# Editing a minibinder against a Catenibacterium HIRAN domain

A phenylalanine ends the chain of this target, a HIRAN domain protein from Catenibacterium sp. CAG:290. Its ring belongs to a site made mostly of strands and loops, where hydrophobic side chains mix with charged ones.

Target sequence: MSLTDIAGTRYVDNQDVFKRLEKNDPLLLEREADNEYDSNAIKVLTMDGEKLGYIPKSDNDIFCRLMDAGKIIHARVYSCYKENYDPWYVSIKICMIDF

Starting minibinder, 84 residues: MARRRLREARLELRGRRYEIPEEALAVFGAEDLVDERGEVRDPDEFLRRVARYALRSPQQRRWVKRLVEEGLYREILRRAEAMR

Predicted structure:
């Protein structure tokens, strides 16, 4: 179980998606192995496929390696807030399935 | 220590009964469909959600295959194909 922030929330076209996030909401993690800027990129989305941002580059190496090794991981919203003109601040909880 | 689980959800679909680990429900985003007795209260909605999940990517489809029984996996794929 790990906590991490989401990067790039300010670049999401529909900012209203963040207003709908509640603590413990399930989220998708998608590998973008073909990302031209970061081969370790992991996109974070709502279960409906709405983009929220990415796992930060500073944190994504271990999750990238786990996913590429076939481990099943999932995420939930931990916190989501915004102050005035700042971008949305979202943190998520990441868990690995341990059978 | 043996794997500890507080509950597994039960799904009845087309006269067949399946058991689904709670952690699989978390992966699929379907925990809200399970009632306090451990039964999936809307099997069609469950099937639709997991089929949609499986359609997201080859990764999601592979995870579904690993997390559910083969018979249920086939039902999910049939639903996914109908949704394409």
């Amino acid at each position: 179980m790990s906590l991490t922030d989401i990067a790039g929330t300010r670049y999401v076209d529909n900012q209203d998606v963040f207003k709908r996030l509640e603590k413990n909401d399930p989220l998708l993690l998608e590998r973008e192995a073909d990302n031209e800027y970061d081969s370790n990129a992991i996109k974070v989305l709502t279960m409906d496929g709405e983009k929220l941002g990415y796992i930060p580059k500073s944190d994504n190496d271990i999750f990238c390696r786990l996913m590429d090794a076939g481990k099943i991981i999932h995420a939930r919203v931990y916190s989501c807030y915004k102050e005035n003109y700042d971008p949305w601040y979202v943190s998520i909880k990441i868990c690995m399935i341990d059978f | 220590m043996a794997r500890r689980r507080l509950r597994e959800a039960r799904l009845e679909l087309r006269g067949r009964r399946y058991e689904i680990p709670e952690e699989a429900l978390a992966v699929f985003g379907a925990e809200d469909l399970v009632d306090e007795r451990g039964e999936v209260r809307d099997p069609d909605e469950f099937l639709r959600r997991v089929a949609r999940y499986a359609l997201r990517s080859p990764q999601q489809r592979r995870w579904v295959k690993r997390l559910v029984e083969e018979g249920l996996y086939r039902e999910i794929l049939r639903r996914a194909e109908a949704m394409r």

Every structure and outcome here is computed, so statements about binding describe the quality of a predicted interface that no experiment has tested.

In the starting model, binder helix 1 lies against target I72, H74 and I97, while helix 2 covers target L28, E30 and M47. Helix 3 gathers around target I72, and binder R3 and L67 reach the terminal phenylalanine, F99. Each mutant is made from the running best and compared with it. All edits are in the binder.

## E31Q and L67I

With E31Q and L67I, computed binding goes down. Binder E31, in a loop, forms a salt bridge with target R76, which the neutral glutamine only grazes. In helix 3, isoleucine keeps the leucine's contacts with target I72 and F99. Elsewhere, binder A24 gains target F99 and binder Y53 loses target M47. The missing charge pair is a plausible cause, though neither edit is tested alone.

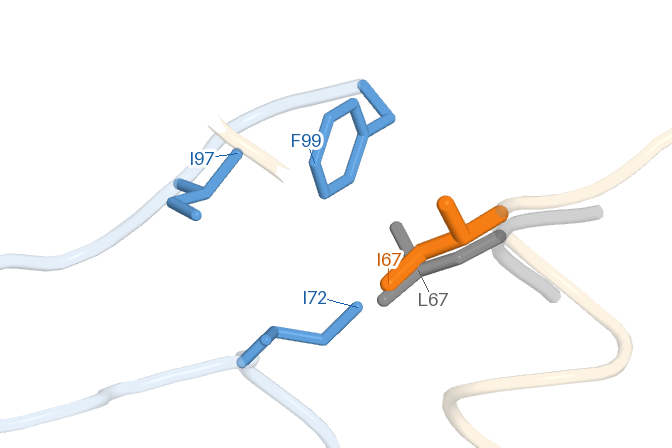
L67I beside target I72, I97 and F99, with the old side chain gray, the new one orange and target residues blue. Throughout, dashed lines are the polar contacts of just the one model drawn; a bond that most other predictions lack is treated as absent in the text.

## R3S, Q60W and W63M

The mutant carrying R3S, Q60W and W63M ranks far lower and has no reliable placement on the target. Beforehand, binder R3 hydrogen-bonds to the backbone of target D98 and touches F99. In helix 3, Q60 skims target L28, L29 and E30, while W63 rests on target I72 and I73. Moving the bulky ring along the helix may spoil the fit, but the shortened loop residue could also matter.

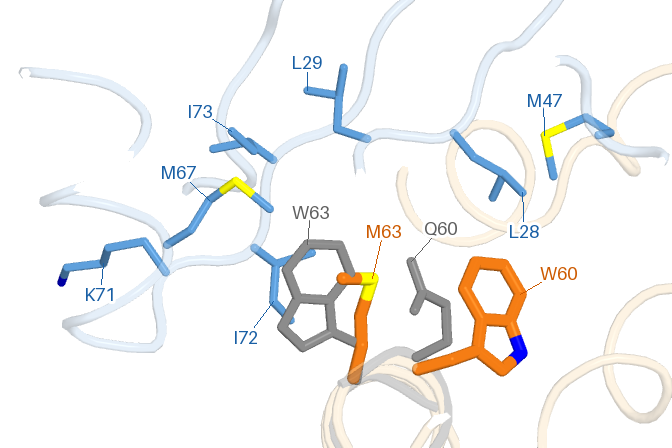
W63M and Q60W laid onto the earlier pose, near target L28, L29, I72 and I73.

## W63F and R66S

W63F with R66S is strongly disfavored by the calculation. Both original helix 3 residues contact target I72, and binder R66 also hydrogen-bonds to the backbone of target G70. Shrinking them together may leave I72 poorly covered, although the mutant's position is too uncertain to confirm that.

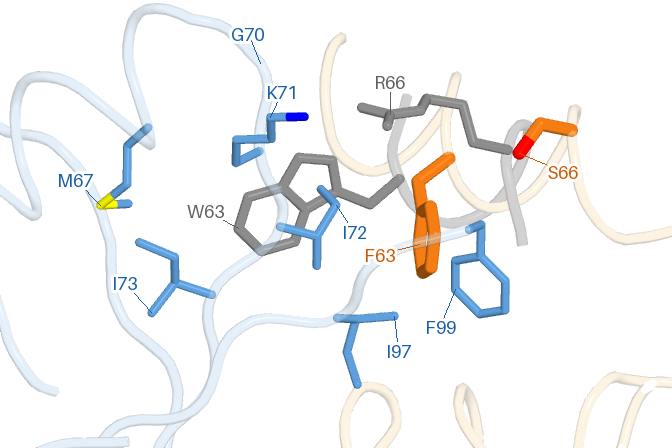
W63F and R66S with target G70, K71, I72 and I73.

## R3K, F28R and R66D

Computed binding drops sharply with R3K, F28R and R66D, and no trustworthy complex emerges. Binder F28, in helix 1, originally just brushes target M47. The edits put charge there, reverse the charge beside target G70 and I72, and alter the residue that holds target D98 and F99. Any of these could contribute.

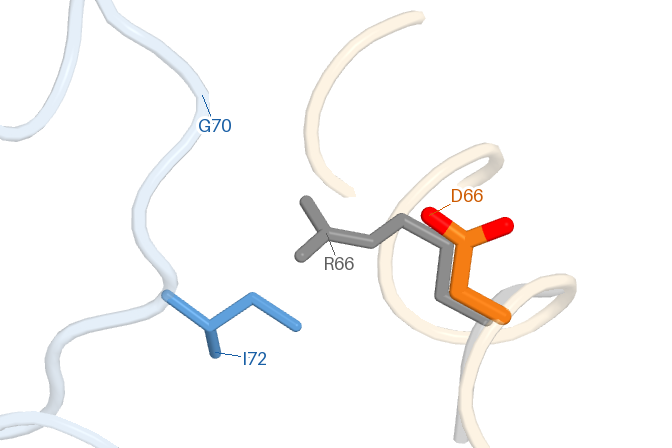
R66D superimposed on the earlier pose, beside target G70 and I72.

## R3F, V27S and R66L

Together, R3F, V27S and R66L are computed to be very unfavorable, leaving the docking unresolved. Binder V27, in helix 1, normally sits among target I72, H74 and I97, where a small polar serine would probably fit poorly. Neither arginine replacement can donate a side-chain hydrogen bond to the target backbone, so the cause stays open.

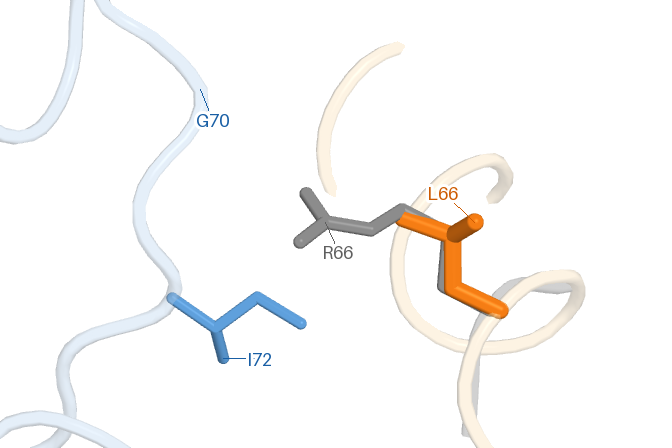
R66L laid onto the earlier pose, with target G70 and I72.

## P21L and Y53E

P21L plus Y53E ranks far below the running best, with no dependable binding mode. Binder P21 is a loop residue without a steady partner, whereas Y53 in helix 2 lies against target L28 and M47. A carboxylate is likely a poor substitute for a ring on that greasy surface, and losing proline may also loosen the loop.

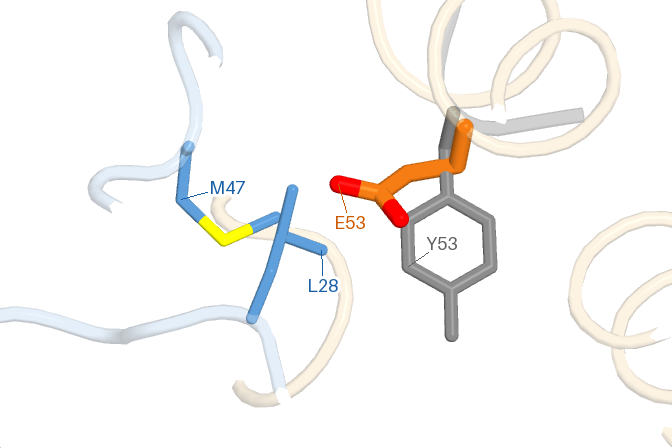
Y53E overlaid on the earlier pose, next to target L28 and M47.

## R56K and R66N

The modelled interface deteriorates badly with R56K and R66N. Binder R56, in helix 2, leans on target L28 and pairs with E30. Lysine keeps the charge but has less reach, and asparagine is much shorter than the arginine that meets target G70 and I72. The model cannot place this mutant with confidence, so the starting design remains the running best.

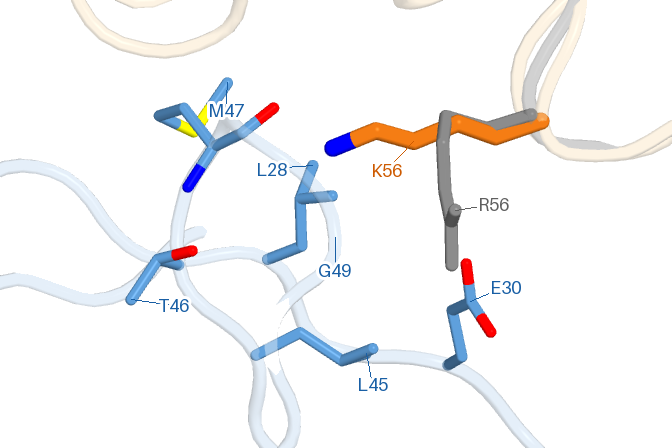
R56K set onto the earlier pose, near target L28, E30 and M47.

## Q60F and W63Q

With Q60F and W63Q, computed binding goes up. In helix 3, F60 settles onto target L28, L29 and E30, which glutamine only skimmed. Binder Q63 keeps target I72 but gives up I73. Binder R3 also gains a salt bridge with target D98, and binder Q59 a hydrogen bond to the backbone of target R31. The new ring plausibly fills an underused patch, though its effect is not isolated. Both edits carry forward.

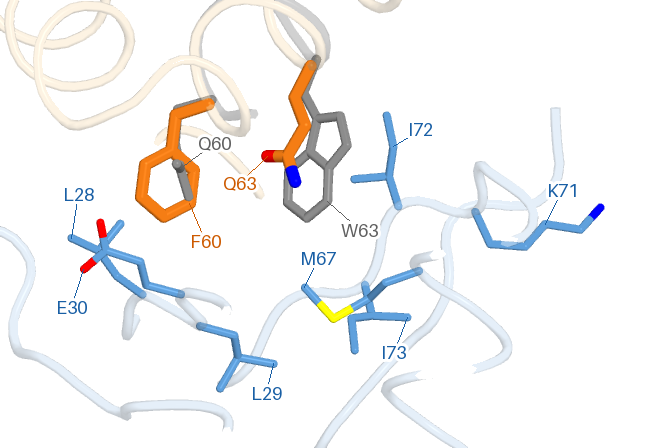
Q60F and W63Q with target L28, L29, E30, I72 and I73.

## L11V and R66L

L11V and R66L leave the ranking about the same. Binder position 11, in strand 1, has no steady target contact either way. Binder L66 still touches target I72 without the hydrogen bond to G70, and the salt bridge from binder R3 to target D98 disappears. Arginine at 66 therefore seems dispensable in this background. The mutant is not kept.

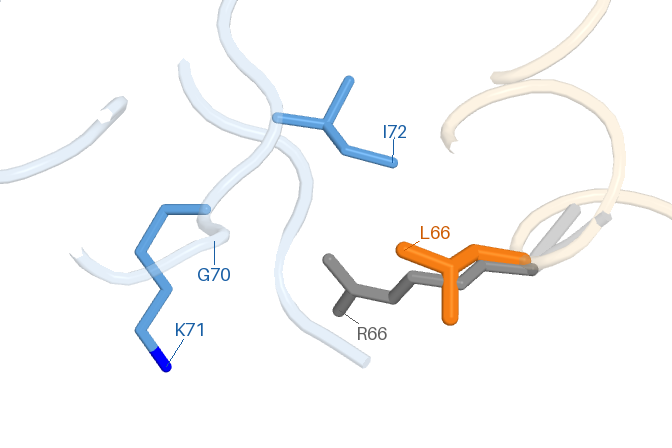
R66L beside target G70, K71 and I72.

## A26Y and R66L

Pairing A26Y with R66L is favored by the calculation. In helix 1, A26 hardly reaches the target, but tyrosine spreads over target H74, R76 and I97, and its backbone hydrogen-bonds to H74 and R76. Binder L66 contacts target I72 and F99, while binder V27 loses I72 and binder R3 loses its salt bridge. Since R66L made little difference alongside L11V, the tyrosine probably supplies the gain. Both edits join the running best.

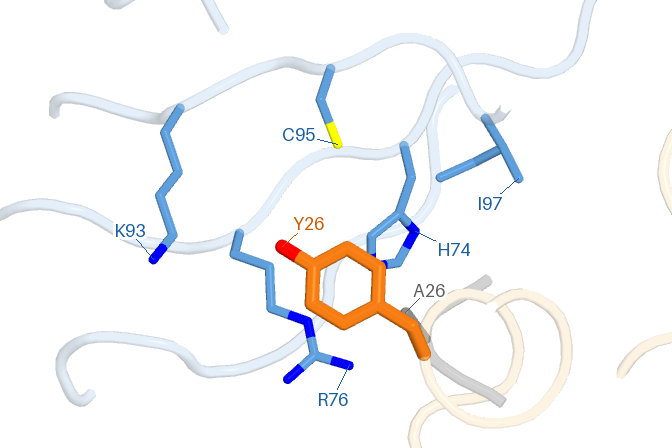
A26Y among target H74, R76, K93, C95 and I97.

## A2W, E23M and R56P

A2W, E23M and R56P send computed binding far down. Binder W2 finds no steady partner, and M23 adds target F99 to its contact with I97. Binder P56 still touches target L28. Binder S57 and Q59 pick up target E30, but Q59 loses its hydrogen bond to the backbone of target L29. These contacts hardly explain so large a drop. Proline, lacking a backbone NH, may strain helix 2.

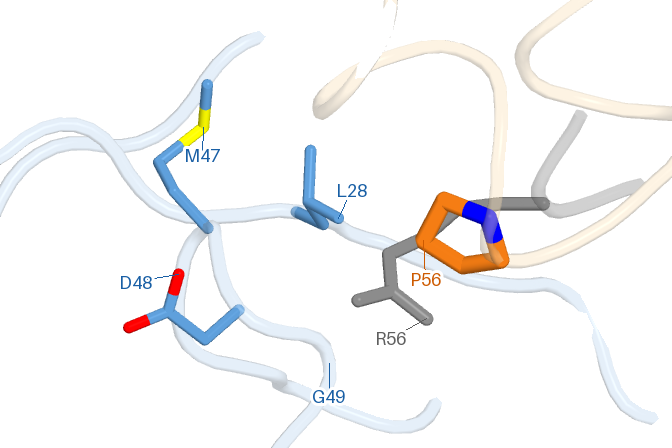
R56P with target L28, M47, D48 and G49.

## Q63F and Y73F

The calculation heavily disfavors Q63F with Y73F and finds no convincing docked arrangement. Binder Q63 had touched target I72, while Y73, in helix 4, had no steady target contact. A ring at 63 might crowd binder F60, or the tyrosine hydroxyl might support the binder's fold. The contacts do not settle it.

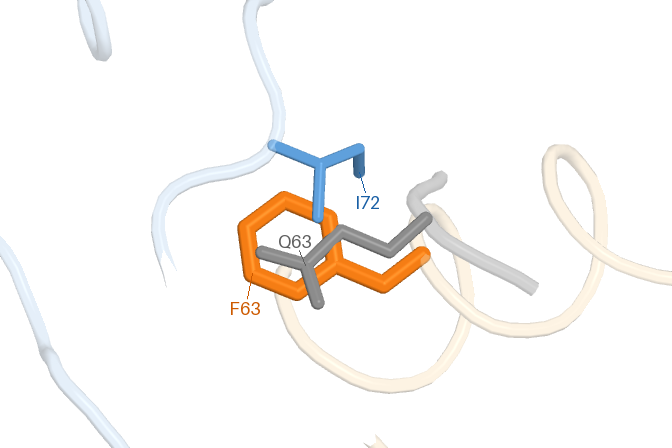
Q63F next to target I72.

## S57K, F60W and L66M

Combining S57K, F60W and L66M ranks much lower, and the binder's placement becomes uncertain. In the running best, loop residue S57 grazes target E30, F60 covers target L28 through E30, and L66 meets target I72 and F99. Tryptophan may be too large for the phenylalanine's space, but the accompanying edits prevent a firm assignment.

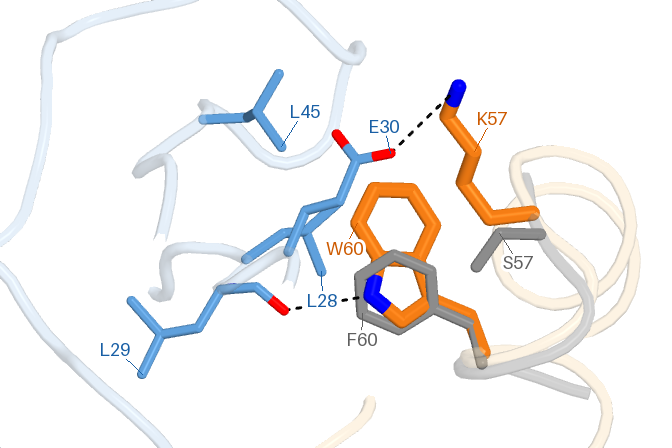
F60W and S57K near target L28, L29, E30 and L45.

## Y53F and L66E

Under Y53F and L66E, the modelled interface deteriorates severely. Binder F53 retains target L28 and M47, whereas E66 keeps only a faint touch on target G70, I72 and F99. Helix 1 loosens too, with Y26 losing target I97 and V27 losing target H74. Placing a charge against hydrophobic side chains looks the likelier problem.

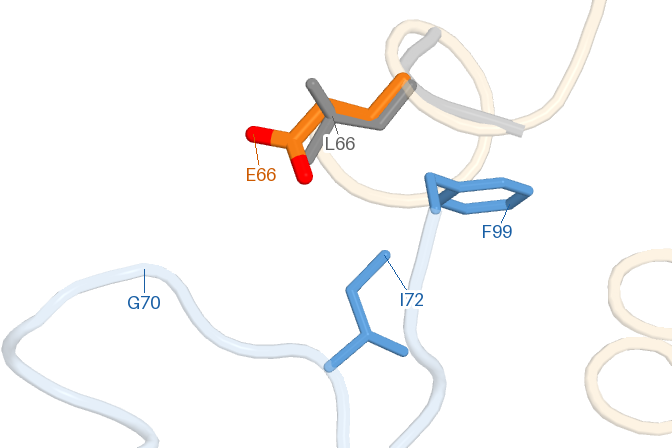
L66E with target G70, I72 and F99.

## F28V and R52H

F28V and R52H are computed to be highly unfavorable, with no credible pose. Binder R52, in helix 2, forms a salt bridge with target D48 that a shorter, mostly neutral histidine is unlikely to maintain. Binder F28 has little contact with target M47, but valine, a weaker helix former, could unsettle helix 1.

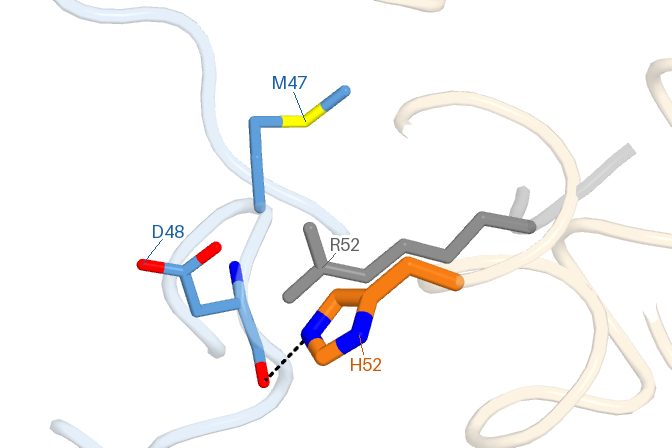
R52H beside target M47 and D48.

## E23L, R52W and F60Y

Computed binding falls steeply with E23L, R52W and F60Y. Binder L23 adds target F99, and W52 trades the salt bridge for contact with target L28, M47, D48 and G49. Binder Y60 hydrogen-bonds to the backbone of target L29 but leaves E30, which pairs with binder R56. Meanwhile, binder Q59 loses its bonds to the target backbone and V27 loses target H74. The added packing may not repay the lost polar interactions.

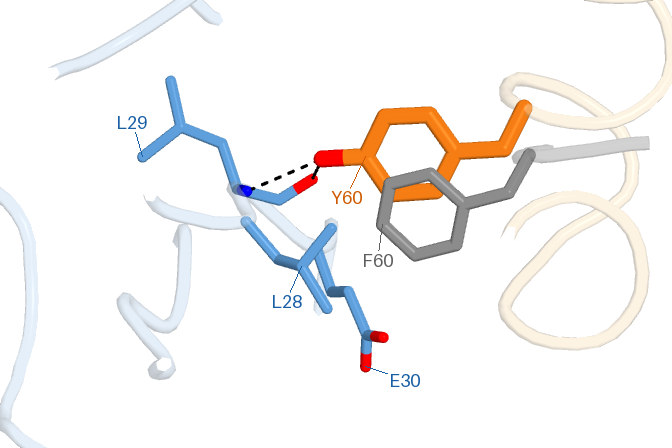
F60Y with target L28, L29 and E30.

## L13V, A24M and F28L

The modelled interface improves with L13V, A24M and F28L, and the pose shifts. In helix 1, M24 reaches target F99, where alanine had no steady contact. Binder L28 only brushes target P26 and M47, and V13, in strand 1, stays off the interface. Binder P21 also gains target F99, while Y53 now touches and hydrogen-bonds to target H74.

In exchange, binder Y26 loses its hydrogen bond to target H74, and binder Q59 releases the backbone of target L29 and R31. Fuller burial of F99 is a reasonable explanation, though no edit is isolated. All three are kept.

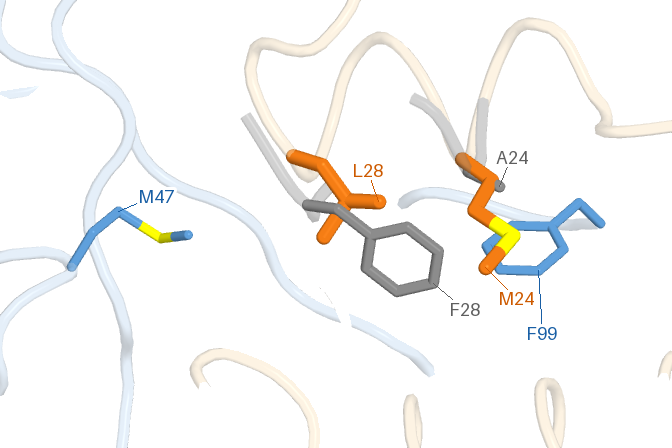
F28L and A24M with target M47 and F99.

## What this target wants from a binder

That last mutant is the overall best. It carries L13V, A24M, A26Y, F28L, Q60F, W63Q and R66L, ranks far above the start, and has a confidently predicted interface.

Final sequence: MARRRLREARLEVRGRRYEIPEEMLYVLGAEDLVDERGEVRDPDEFLRRVARYALRSPQFRRQVKLLVEEGLYREILRRAEAMR

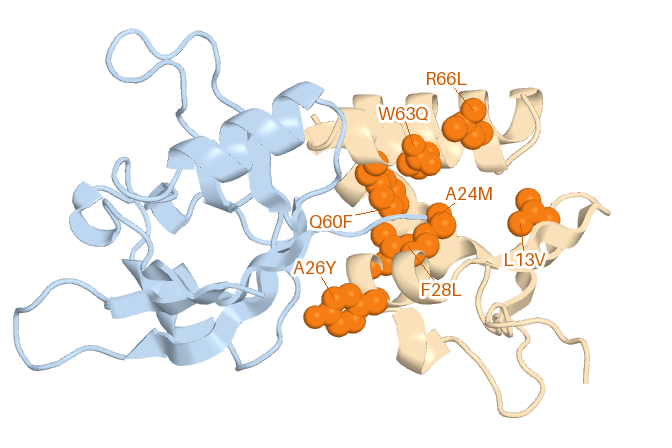
The final complex, with the target pale blue, the binder pale orange and side chains that differ from the start as orange spheres.

The predictions favor largely nonpolar cover for target F99 and I72. Binder P21, E23, M24, F60, Q63 and L67 surround F99, with Q59, F60 and Q63 on I72. Some partners depend on the pose: binder F60 first lay on target L28 through E30, and Q59 now hydrogen-bonds to the backbone of target M67. The favored helix 3 combination is phenylalanine at 60 with glutamine at 63.

Along target H74, R76 and I97, the models favor tyrosine at binder 26 beside a compact hydrophobic V27. In helix 2, they retain an aromatic Y53 over target L28, M47 and H74, flanked by long positive side chains: R52 for target D48 and R56 for target E30.

The calculations disfavor mutants with acidic residues at binder 53 or 66, serine at 27, proline at 56, tryptophan or tyrosine at 60, or histidine or tryptophan at 52. Each of these comes with other edits, so treat them as predicted risks whose individual costs are unknown.